User: The target is a CdiI immunity protein domain-containing protein from an unclassified Pseudomonas, and the binder is an antibody Fv.

Target: MLLADECLKRFVLWLVSLPFLSAEVLEDSLQDLGGMDGIIENSYYISAYESLGRALVQENSFQSILEFFRVFKLELSVCPEHLYYFVESIVDWSLARGDQLEELISVAPENYKIFLHRRFSPR

Starting design: VH: QVQLQESGPGLVKPSETLSLTCTVSGGTVRKGIWSWIRQPPGKGLEWIGYITLRGITDYNPSLRSRVTISVDTSKNQFSLKLSSVTAADTAVYYCARLEVILGTLAPVLDIWGQGTMVTVSS VL: DIQMTQSPSSLSASVGDRVTITCQASQDIYTYLNWYQQKPGKAPKLLIYDASSLQTGVPSRFSGSGSGTDFTFTISSLQPEDIATYYCQQTLKWPTTFGLGTKVDIK

A model of the two together, with the target as the first chain:
């Protein structure tokens, strides 16, 4: 398992390397938290992952978000639990702009589907 | 296929700034993580640092105070500056693409330039 | 920084021999280890990543194994074109660091 600071650094690097994602806002999204150094010094990891999820949705179409979920296969054993906040933020902001919840959950990684059903299903 | 080519002066005087450029062809510097690595003659490899398009950098702590990596999108290039050089900075300098492997977040250096020798001498 | 210790520093073997190189990390790096080949006068070339995964286009005679602190790189049947120096690289922590290399020659 990677330490929280290593995981965040590499996760940002991985996200900005994906050829089908628009990542301009994504790289800037952490500056309000003091950038990478400020996040690490203050342990703002939850807020950082939430900001990344928001920026991903802000900059990308629903089709790109669906494609992202199809390729997002990162195991939780690699990183701390903070990745749940990233996934939850994507769903929150996708819903806020009117995206189809059921389609989004249907393509989500298996290790997140139960979490998302519990959190976002109205029943 | 993406290809990388280093360029710059082969001789630099002590206390001056080493300046190298890596030209990206067959792809765009706008997509990728771009790295510099050096290898002193007959010795092993030392990672210098990387940069993304939007200026996310990380540098080897051993060099951090002297190194700057930058990107020029109009020329499809990225560059290395190493200030206050000494004979210890004599090495072959490589540019390389850093890729983060999906699923493990493991970084690799999957594409390298041919290298350019830089000698620091009076 | 994580130190990487390669053994041996050099070796000579005959064509067709099985060649084994080891790499030891100063702390647990799980499987965050790569292997590179550097032929004389050339840039390094990625052969293996994540301890055991073969890079696309790399011959199957090359393999890697291990986890934790002890890693092994193997050439199952040495070929003349395998004359090179081989480096391991840990990628668990920045700065990423390399072993000092193992020079492989033909007898």
């Amino acid at each position: 398992m990677l330490l929280a600071d290593e995981c965040l650094k590499r996760f940002v690097l991985w996200l900005v390397s994906l050829p089908f994602l628009s990542a301009e806002v994504l790289e800037d999204s952490l500056q309000d938290l003091g950038g990478m150094d400020g996040i690490i010094e203050n342990s703002y990891y939850i807020s950082a992952y939430e900001s990344l999820g928001r920026a991903l949705v802000q900059e990308n179409s629903f089709q790109s978000i669906l494609e992202f979920f199809r390729v997002f296969k990162l195991e939780l054993s690699v990183c701390p639990e903070h990745l749940y906040y990233f996934v939850e933020s994507i769903v929150d902001w996708s819903l806020a702009r009117g995206d189809q919840l059921e389609e989004l959950i249907s393509v989500a990684p298996e290790n997140y589907k139960i979490f998302l059903h519990r959190r976002f299903s109205p029943r | 296929q993406v290809q990388l080519q280093e360029s710059g002066p082969g001789l630099v005087k002590p206390s001056e700034t080493l300046s190298l450029t890596c030209t990206v062809s067959g792809g765009t510097v706008r997509k990728g993580i771009w790295s510099w690595i050096r290898q002193p003659p007959g010795k092993g490899l030392e990672w210098i640092g990387y940069i993304t398009l939007r200026g996310i950098t990380d540098y080897n702590p051993s060099l951090r105070s002297r190194v700057t990596i930058s990107v020029d999108t109009s020329k499809n290039q990225f560059s290395l500056k190493l200030s206050s050089v000494t004979a210890a900075d004599t090495a072959v300098y490589y540019c390389a693409r850093l890729e983060v492997i999906l699923g493990t977040l493991a970084p690799v250096l999957d594409i390298w330039g041919q290298g350019t020798m830089v000698t620091v001498s009076s | 920084d994580i130190q990487m210790t390669q053994s041996p520093s050099s070796l000579s073997a005959s064509v067709g021999d099985r060649v084994t190189i080891t790499c030891q990390a100063s702390q647990d790096i799980y499987t965050y280890l790569n292997w590179y080949q550097q032929k004389p006068g050339k840039a390094p070339k990625l052969l293996i990543y994540d301890a055991s995964s073969l890079q696309t286009g790399v011959p199957s005679r090359f393999s890697g194994s291990g986890s934790g602190t002890d890693f092994t790189f193997t050439i199952s049947s040495l070929q003349p074109e395998d004359i090179a120096t081989y480096y391991c690289q840990q990628t668990l922590k920045w700065p990423t660091t390399f072993g000092l290399g193992t020079k492989v020659d033909i007898k």

How does it sit?

Reply: All structures and binding effects here are predicted, not measured. Numbering runs sequentially along each chain.

Heavy Ile33, Tyr50 and Val100 gather around target Leu13, while heavy Val100 and Leu102 touch target Trp14. Heavy Arg54 forms salt bridges with target Glu24 and Asp28. The backbones of heavy Leu105 and light Thr91 and Leu92 hydrogen-bond to target Arg10.

User: What does heavy Y50N with light Y32E do?

Reply: This mutant is predicted to bind worse, so the parent sequence stays. Heavy Tyr50 rests on target Leu13 and light Tyr32 on target Leu2. The mutant has no reliable pose, but polar replacements probably cover those leucines poorly.

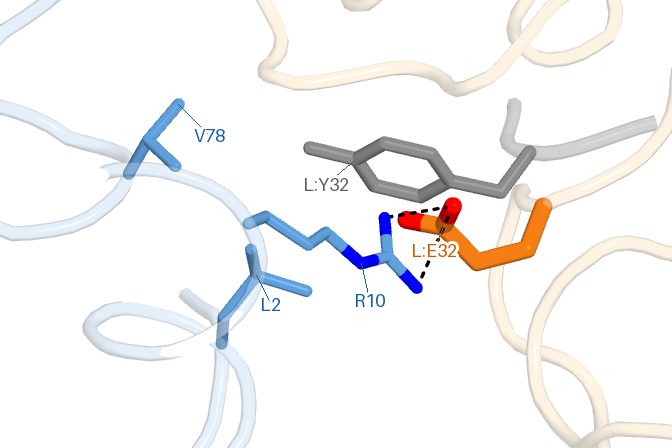
Light Y32E near target Leu2, Arg10 and Val78, with the old side chain gray, the new one orange and the target blue. Only one of the repeated predictions is pictured each time, with dashes for its possible hydrogen bonds; a bond that most other predictions lack is treated as absent in the text.

User: And heavy K31F/I56K?

Reply: The pair is predicted to impair binding severely and is dropped. In CDR-H1, Lys31 hydrogen-bonds to the backbone of target Pro19, which a phenylalanine side chain cannot do. In CDR-H2, Ile56 lies against target Glu27. With no dependable pose, either swap could be responsible.

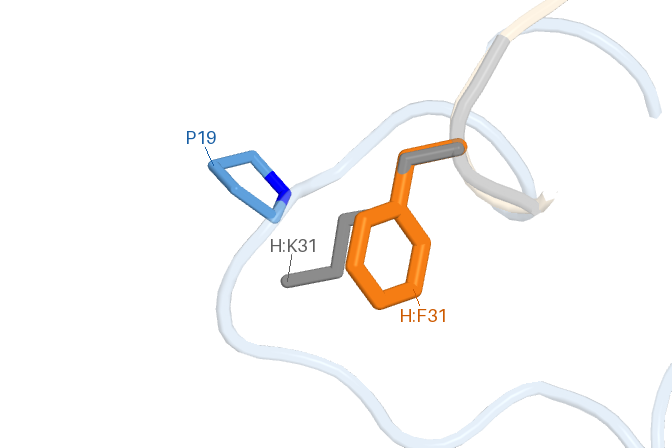
Heavy K31F, overlaid on the parent's pose, beside target Pro19.

User: What about heavy I33R?

Reply: Expect a far weaker binder, leaving the parent sequence unchanged. Ile33 contacts target Leu13, and a long, charged arginine plausibly fits that nonpolar spot badly, though its placement is uncertain.

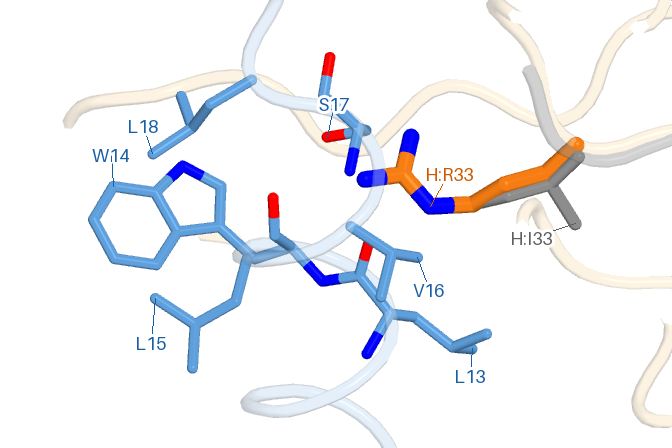
Heavy I33R, overlaid on the parent's pose, near target Leu13, Trp14 and Val16.

User: How does heavy G103S fare?

Reply: It is predicted to improve binding and joins the parent sequence. Both glycine and serine at this CDR-H3 position only graze target Leu74, Glu75 and Val78. Nearby, heavy Leu105 trades target Phe11 for Cys7. Serine may subtly reshape the loop, but its own contacts don't explain the gain.

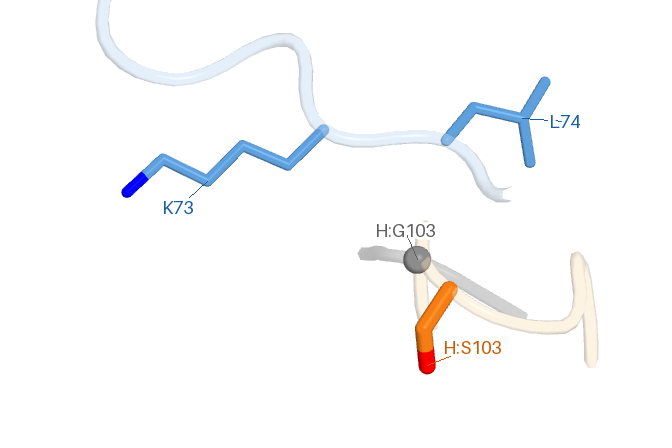
Heavy G103S beside target Lys73 and Leu74.

User: What happens with heavy L102F/L105H?

Reply: The mutant is predicted to bind much worse and is set aside. Leu102 lies against target Trp14 and residues 72 to 74, while Leu105 reaches target Leu2, Cys7, Arg10, Leu74 and Val78. Rigid rings may crowd these places, although no trustworthy pose shows it.

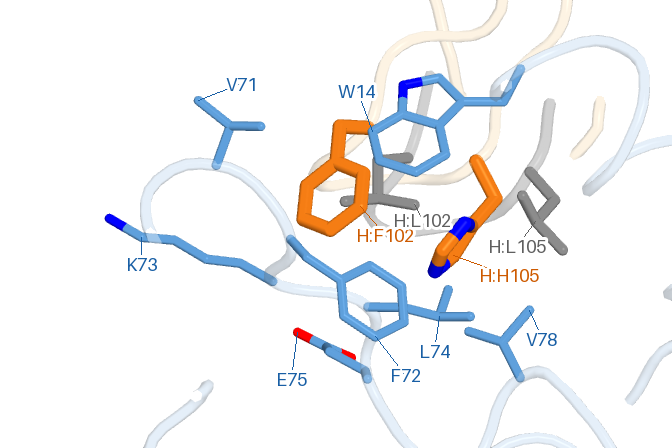
Heavy L102F/L105H, overlaid on the parent's pose, near target Trp14, Leu74 and Val78.

User: And heavy L53S?

Reply: This swap is predicted to impair binding sharply, so leucine stays. Leu53, in CDR-H2, only brushes target Glu24, and the mutant cannot be placed reliably. That faint contact doesn't account for the loss.

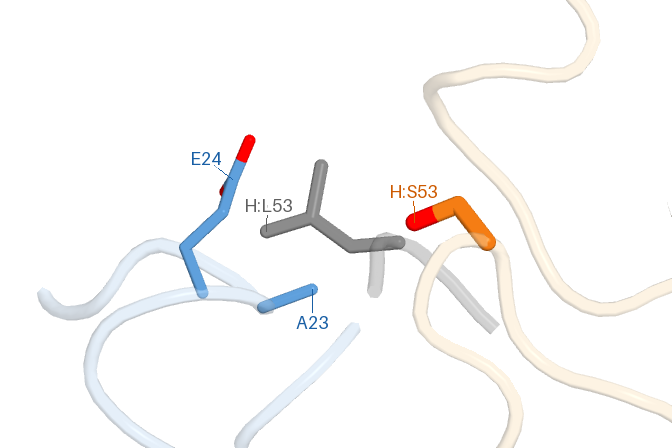
Heavy L53S near target Ala23 and Glu24.

User: What about heavy G55S/L105G?

Reply: This is expected to be a stronger binder, and it becomes the parent sequence. Position 55 has no lasting target contact either way. Gly105 gives up leucine's packing and its backbone hydrogen bond to target Arg10, and the pose shifts.

Heavy Arg30 gains a salt bridge with target Glu27, and heavy Lys31 moves from target Pro19 to Val16 and the Leu18 backbone. Heavy Arg54 loses target Asp28, and heavy Ile56 leaves target Glu27. The new seating may outweigh the losses, but neither swap can be credited alone.

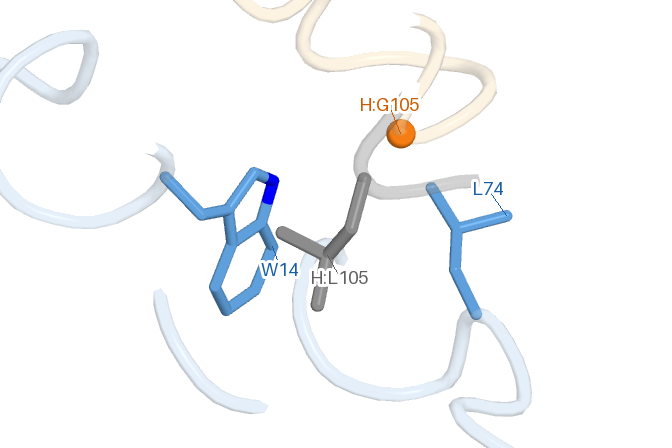
Heavy L105G near target Trp14 and Leu74, with the old binder overlaid on the new pose.

User: How about heavy R30D/L102M?

Reply: Predicted binding is essentially unchanged, and neither swap is kept. Asp30 loses arginine's salt bridge with target Glu27 and only skims target Ala23. Met102 keeps leucine's contact with target Leu18 and adds Val71. The effects may cancel, or both may be small.

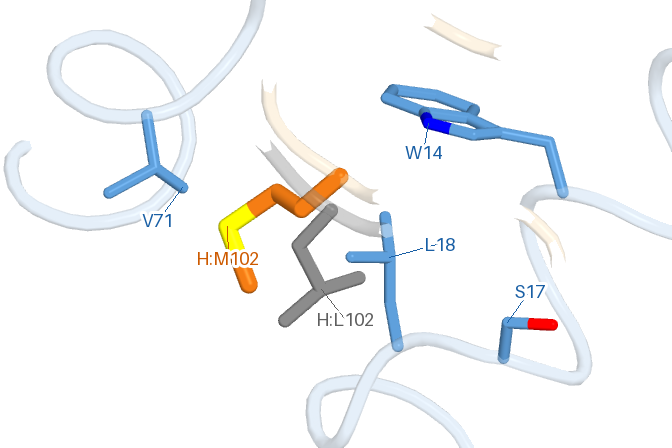
Heavy L102M among target Trp14, Ser17, Leu18 and Val71.

User: And heavy I33F with light W94Y?

Reply: Together they are predicted to impair binding greatly, and both are discarded. Heavy Ile33 touches target Leu13 and Val16, and light Trp94, in CDR-L3, also meets target Leu13. No reliable pose emerges. As with arginine, position 33 may lack room for a larger residue, though the light swap could contribute.

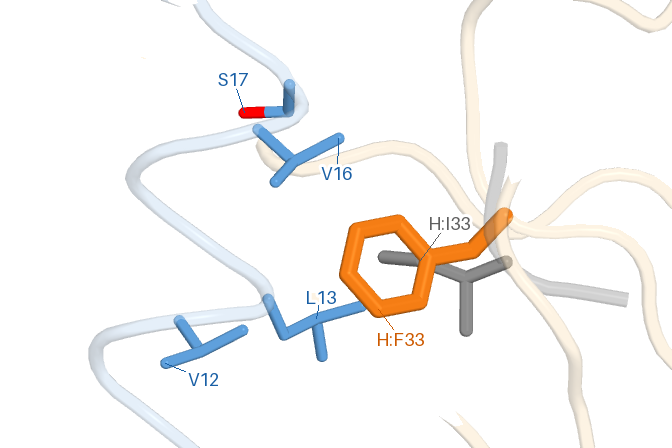
Heavy I33F near target Val12, Leu13, Val16 and Ser17.

User: What does heavy L102S with light W94M do?

Reply: The mutant is predicted to bind better, so both swaps enter the parent sequence. Heavy Ser102 exchanges leucine's packing against target Leu18 for glancing contact with Trp14, Leu18 and Val71. Light Met94 lets go of target Leu13. Less bulk might help the loops settle, but these contacts don't explain the improvement.

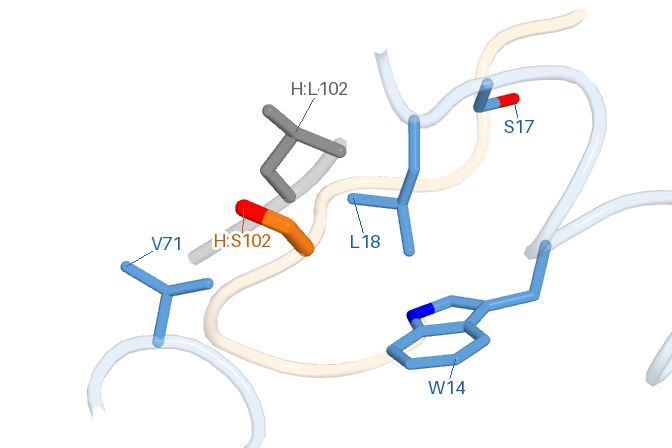
Heavy L102S among target Trp14, Ser17, Leu18 and Val71.

User: How does heavy G105S with light T91L fare?

Reply: It is expected to be a much weaker binder and is not carried forward. Heavy Gly105 just grazes target Arg10, to which the light Thr91 backbone hydrogen-bonds. Leucine has the same backbone groups, so added bulk at either position may disturb the fit. The mutant's pose is too uncertain to tell.

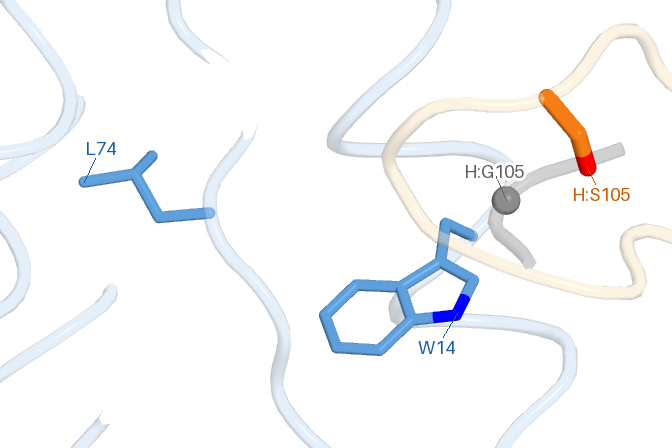
Heavy G105S near target Trp14 and Leu74.

User: What about heavy L53I?

Reply: The swap is predicted to impair binding heavily, so the parent sequence stands. Leu53 now nestles against target Val16, Ala23, Leu26 and Glu27, whereas isoleucine misses Val16. Heavy Arg30 loses its salt bridge with target Glu27, and heavy Lys31 its hydrogen bond to the target Leu21 backbone, although heavy Asp58 gains a salt bridge with target Lys9. Isoleucine branches closer to the backbone, which probably suits this hollow poorly.

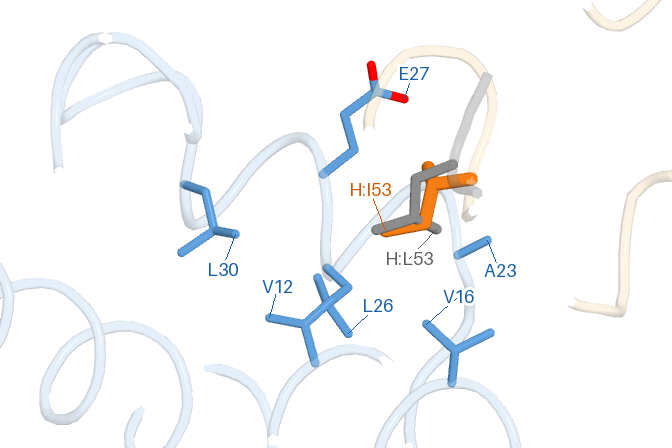
Heavy L53I among target Val16, Ala23, Leu26 and Glu27.

User: And heavy L53I with light M94W?

Reply: This mutant is also predicted to bind far worse and is dropped. Light Trp94 regains target Leu13, and heavy Asp58 again pairs with target Lys9. But heavy Ile53 touches only target Ala23 and Glu24, heavy Thr52 loses target Leu13, and heavy Ile56 loses target Met36. Restoring tryptophan does not offset the isoleucine.

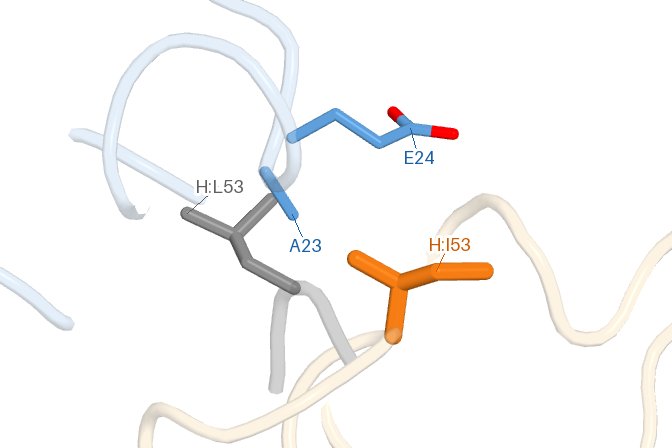
Heavy L53I near target Ala23 and Glu24, with the old binder overlaid on the new pose.

User: What happens with heavy T52L/A106S?

Reply: A weaker binder is expected, and the parent sequence is retained. Thr52 sits against target Leu13, while leucine only skims target Val12, Leu13 and Val16. Position 106 makes no persistent contact either way. Heavy Lys31 gains a hydrogen bond to the target Val16 backbone, and light Tyr32 reaches target Leu74 and Glu75. Looser packing at 52 may outweigh these gains, though that swap isn't isolated.

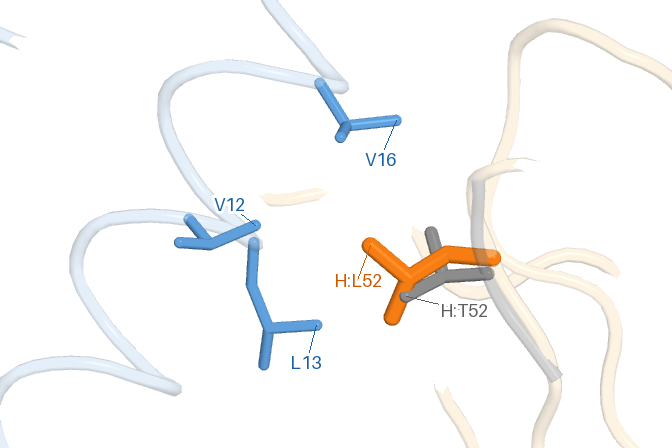
Heavy T52L beside target Val12, Leu13 and Val16.

User: And heavy L53I/D58N?

Reply: It is predicted to bind much worse and is not kept. Leu53 fills the hollow by target Val16 and Leu26, while Asp58 has no stable contact in the parent. The mutant lacks a credible pose, and isoleucine alone already brings a large predicted loss.

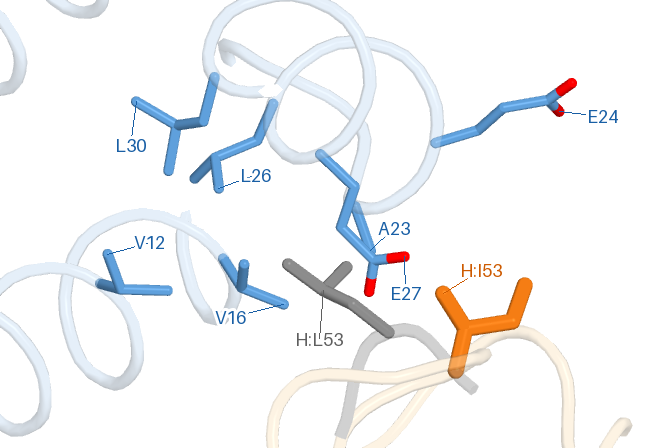
Heavy L53I near target Val16, Ala23, Leu26 and Glu27.

User: Which design comes out best?

Reply: The one with heavy G55S/L102S/G103S/L105G and light W94M. It is predicted to bind far better than the start, with a confidently modelled interface.

Final design: VH: QVQLQESGPGLVKPSETLSLTCTVSGGTVRKGIWSWIRQPPGKGLEWIGYITLRSITDYNPSLRSRVTISVDTSKNQFSLKLSSVTAADTAVYYCARLEVISSTGAPVLDIWGQGTMVTVSS VL: DIQMTQSPSSLSASVGDRVTITCQASQDIYTYLNWYQQKPGKAPKLLIYDASSLQTGVPSRFSGSGSGTDFTFTISSLQPEDIATYYCQQTLKMPTTFGLGTKVDIK

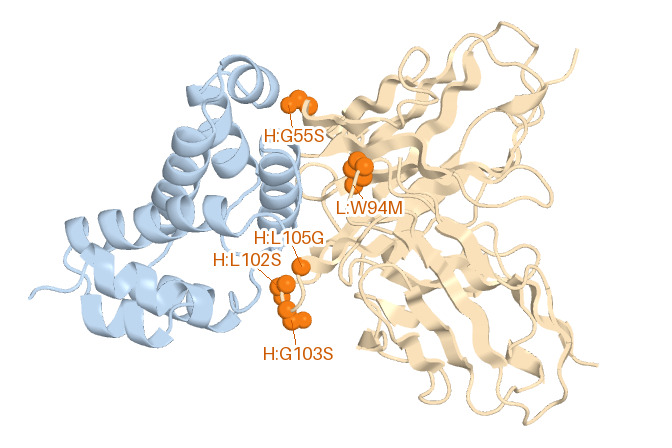
The final complex, with the target pale blue, the binder pale orange and side chains that differ from the start as orange spheres.

User: What does this target want from a binder?

Reply: The predictions favor close packing around its helical Leu13, Trp14 and Val16, supplied by heavy Ile33, Tyr50, Thr52 and Val100, with leucine specifically at heavy 53. Polar contacts surround that patch. Heavy Arg30 and Arg54 pair with target Glu27, though Arg30 may be dispensable. Heavy Lys31 hydrogen-bonds to the target Leu18 and Leu21 backbones, the light Thr91 and Leu92 backbones hold target Arg10, and light Lys93 pairs with target Glu6.

The predictions also favor small residues at heavy 102, 103 and 105, although only Ser103 is tested alone. They disfavor arginine at heavy 33 and serine or isoleucine at heavy 53. On the weaker evidence of paired swaps, they also disfavor rings at heavy 33, 102 and 105, and polar replacements for heavy Tyr50 and light Tyr32.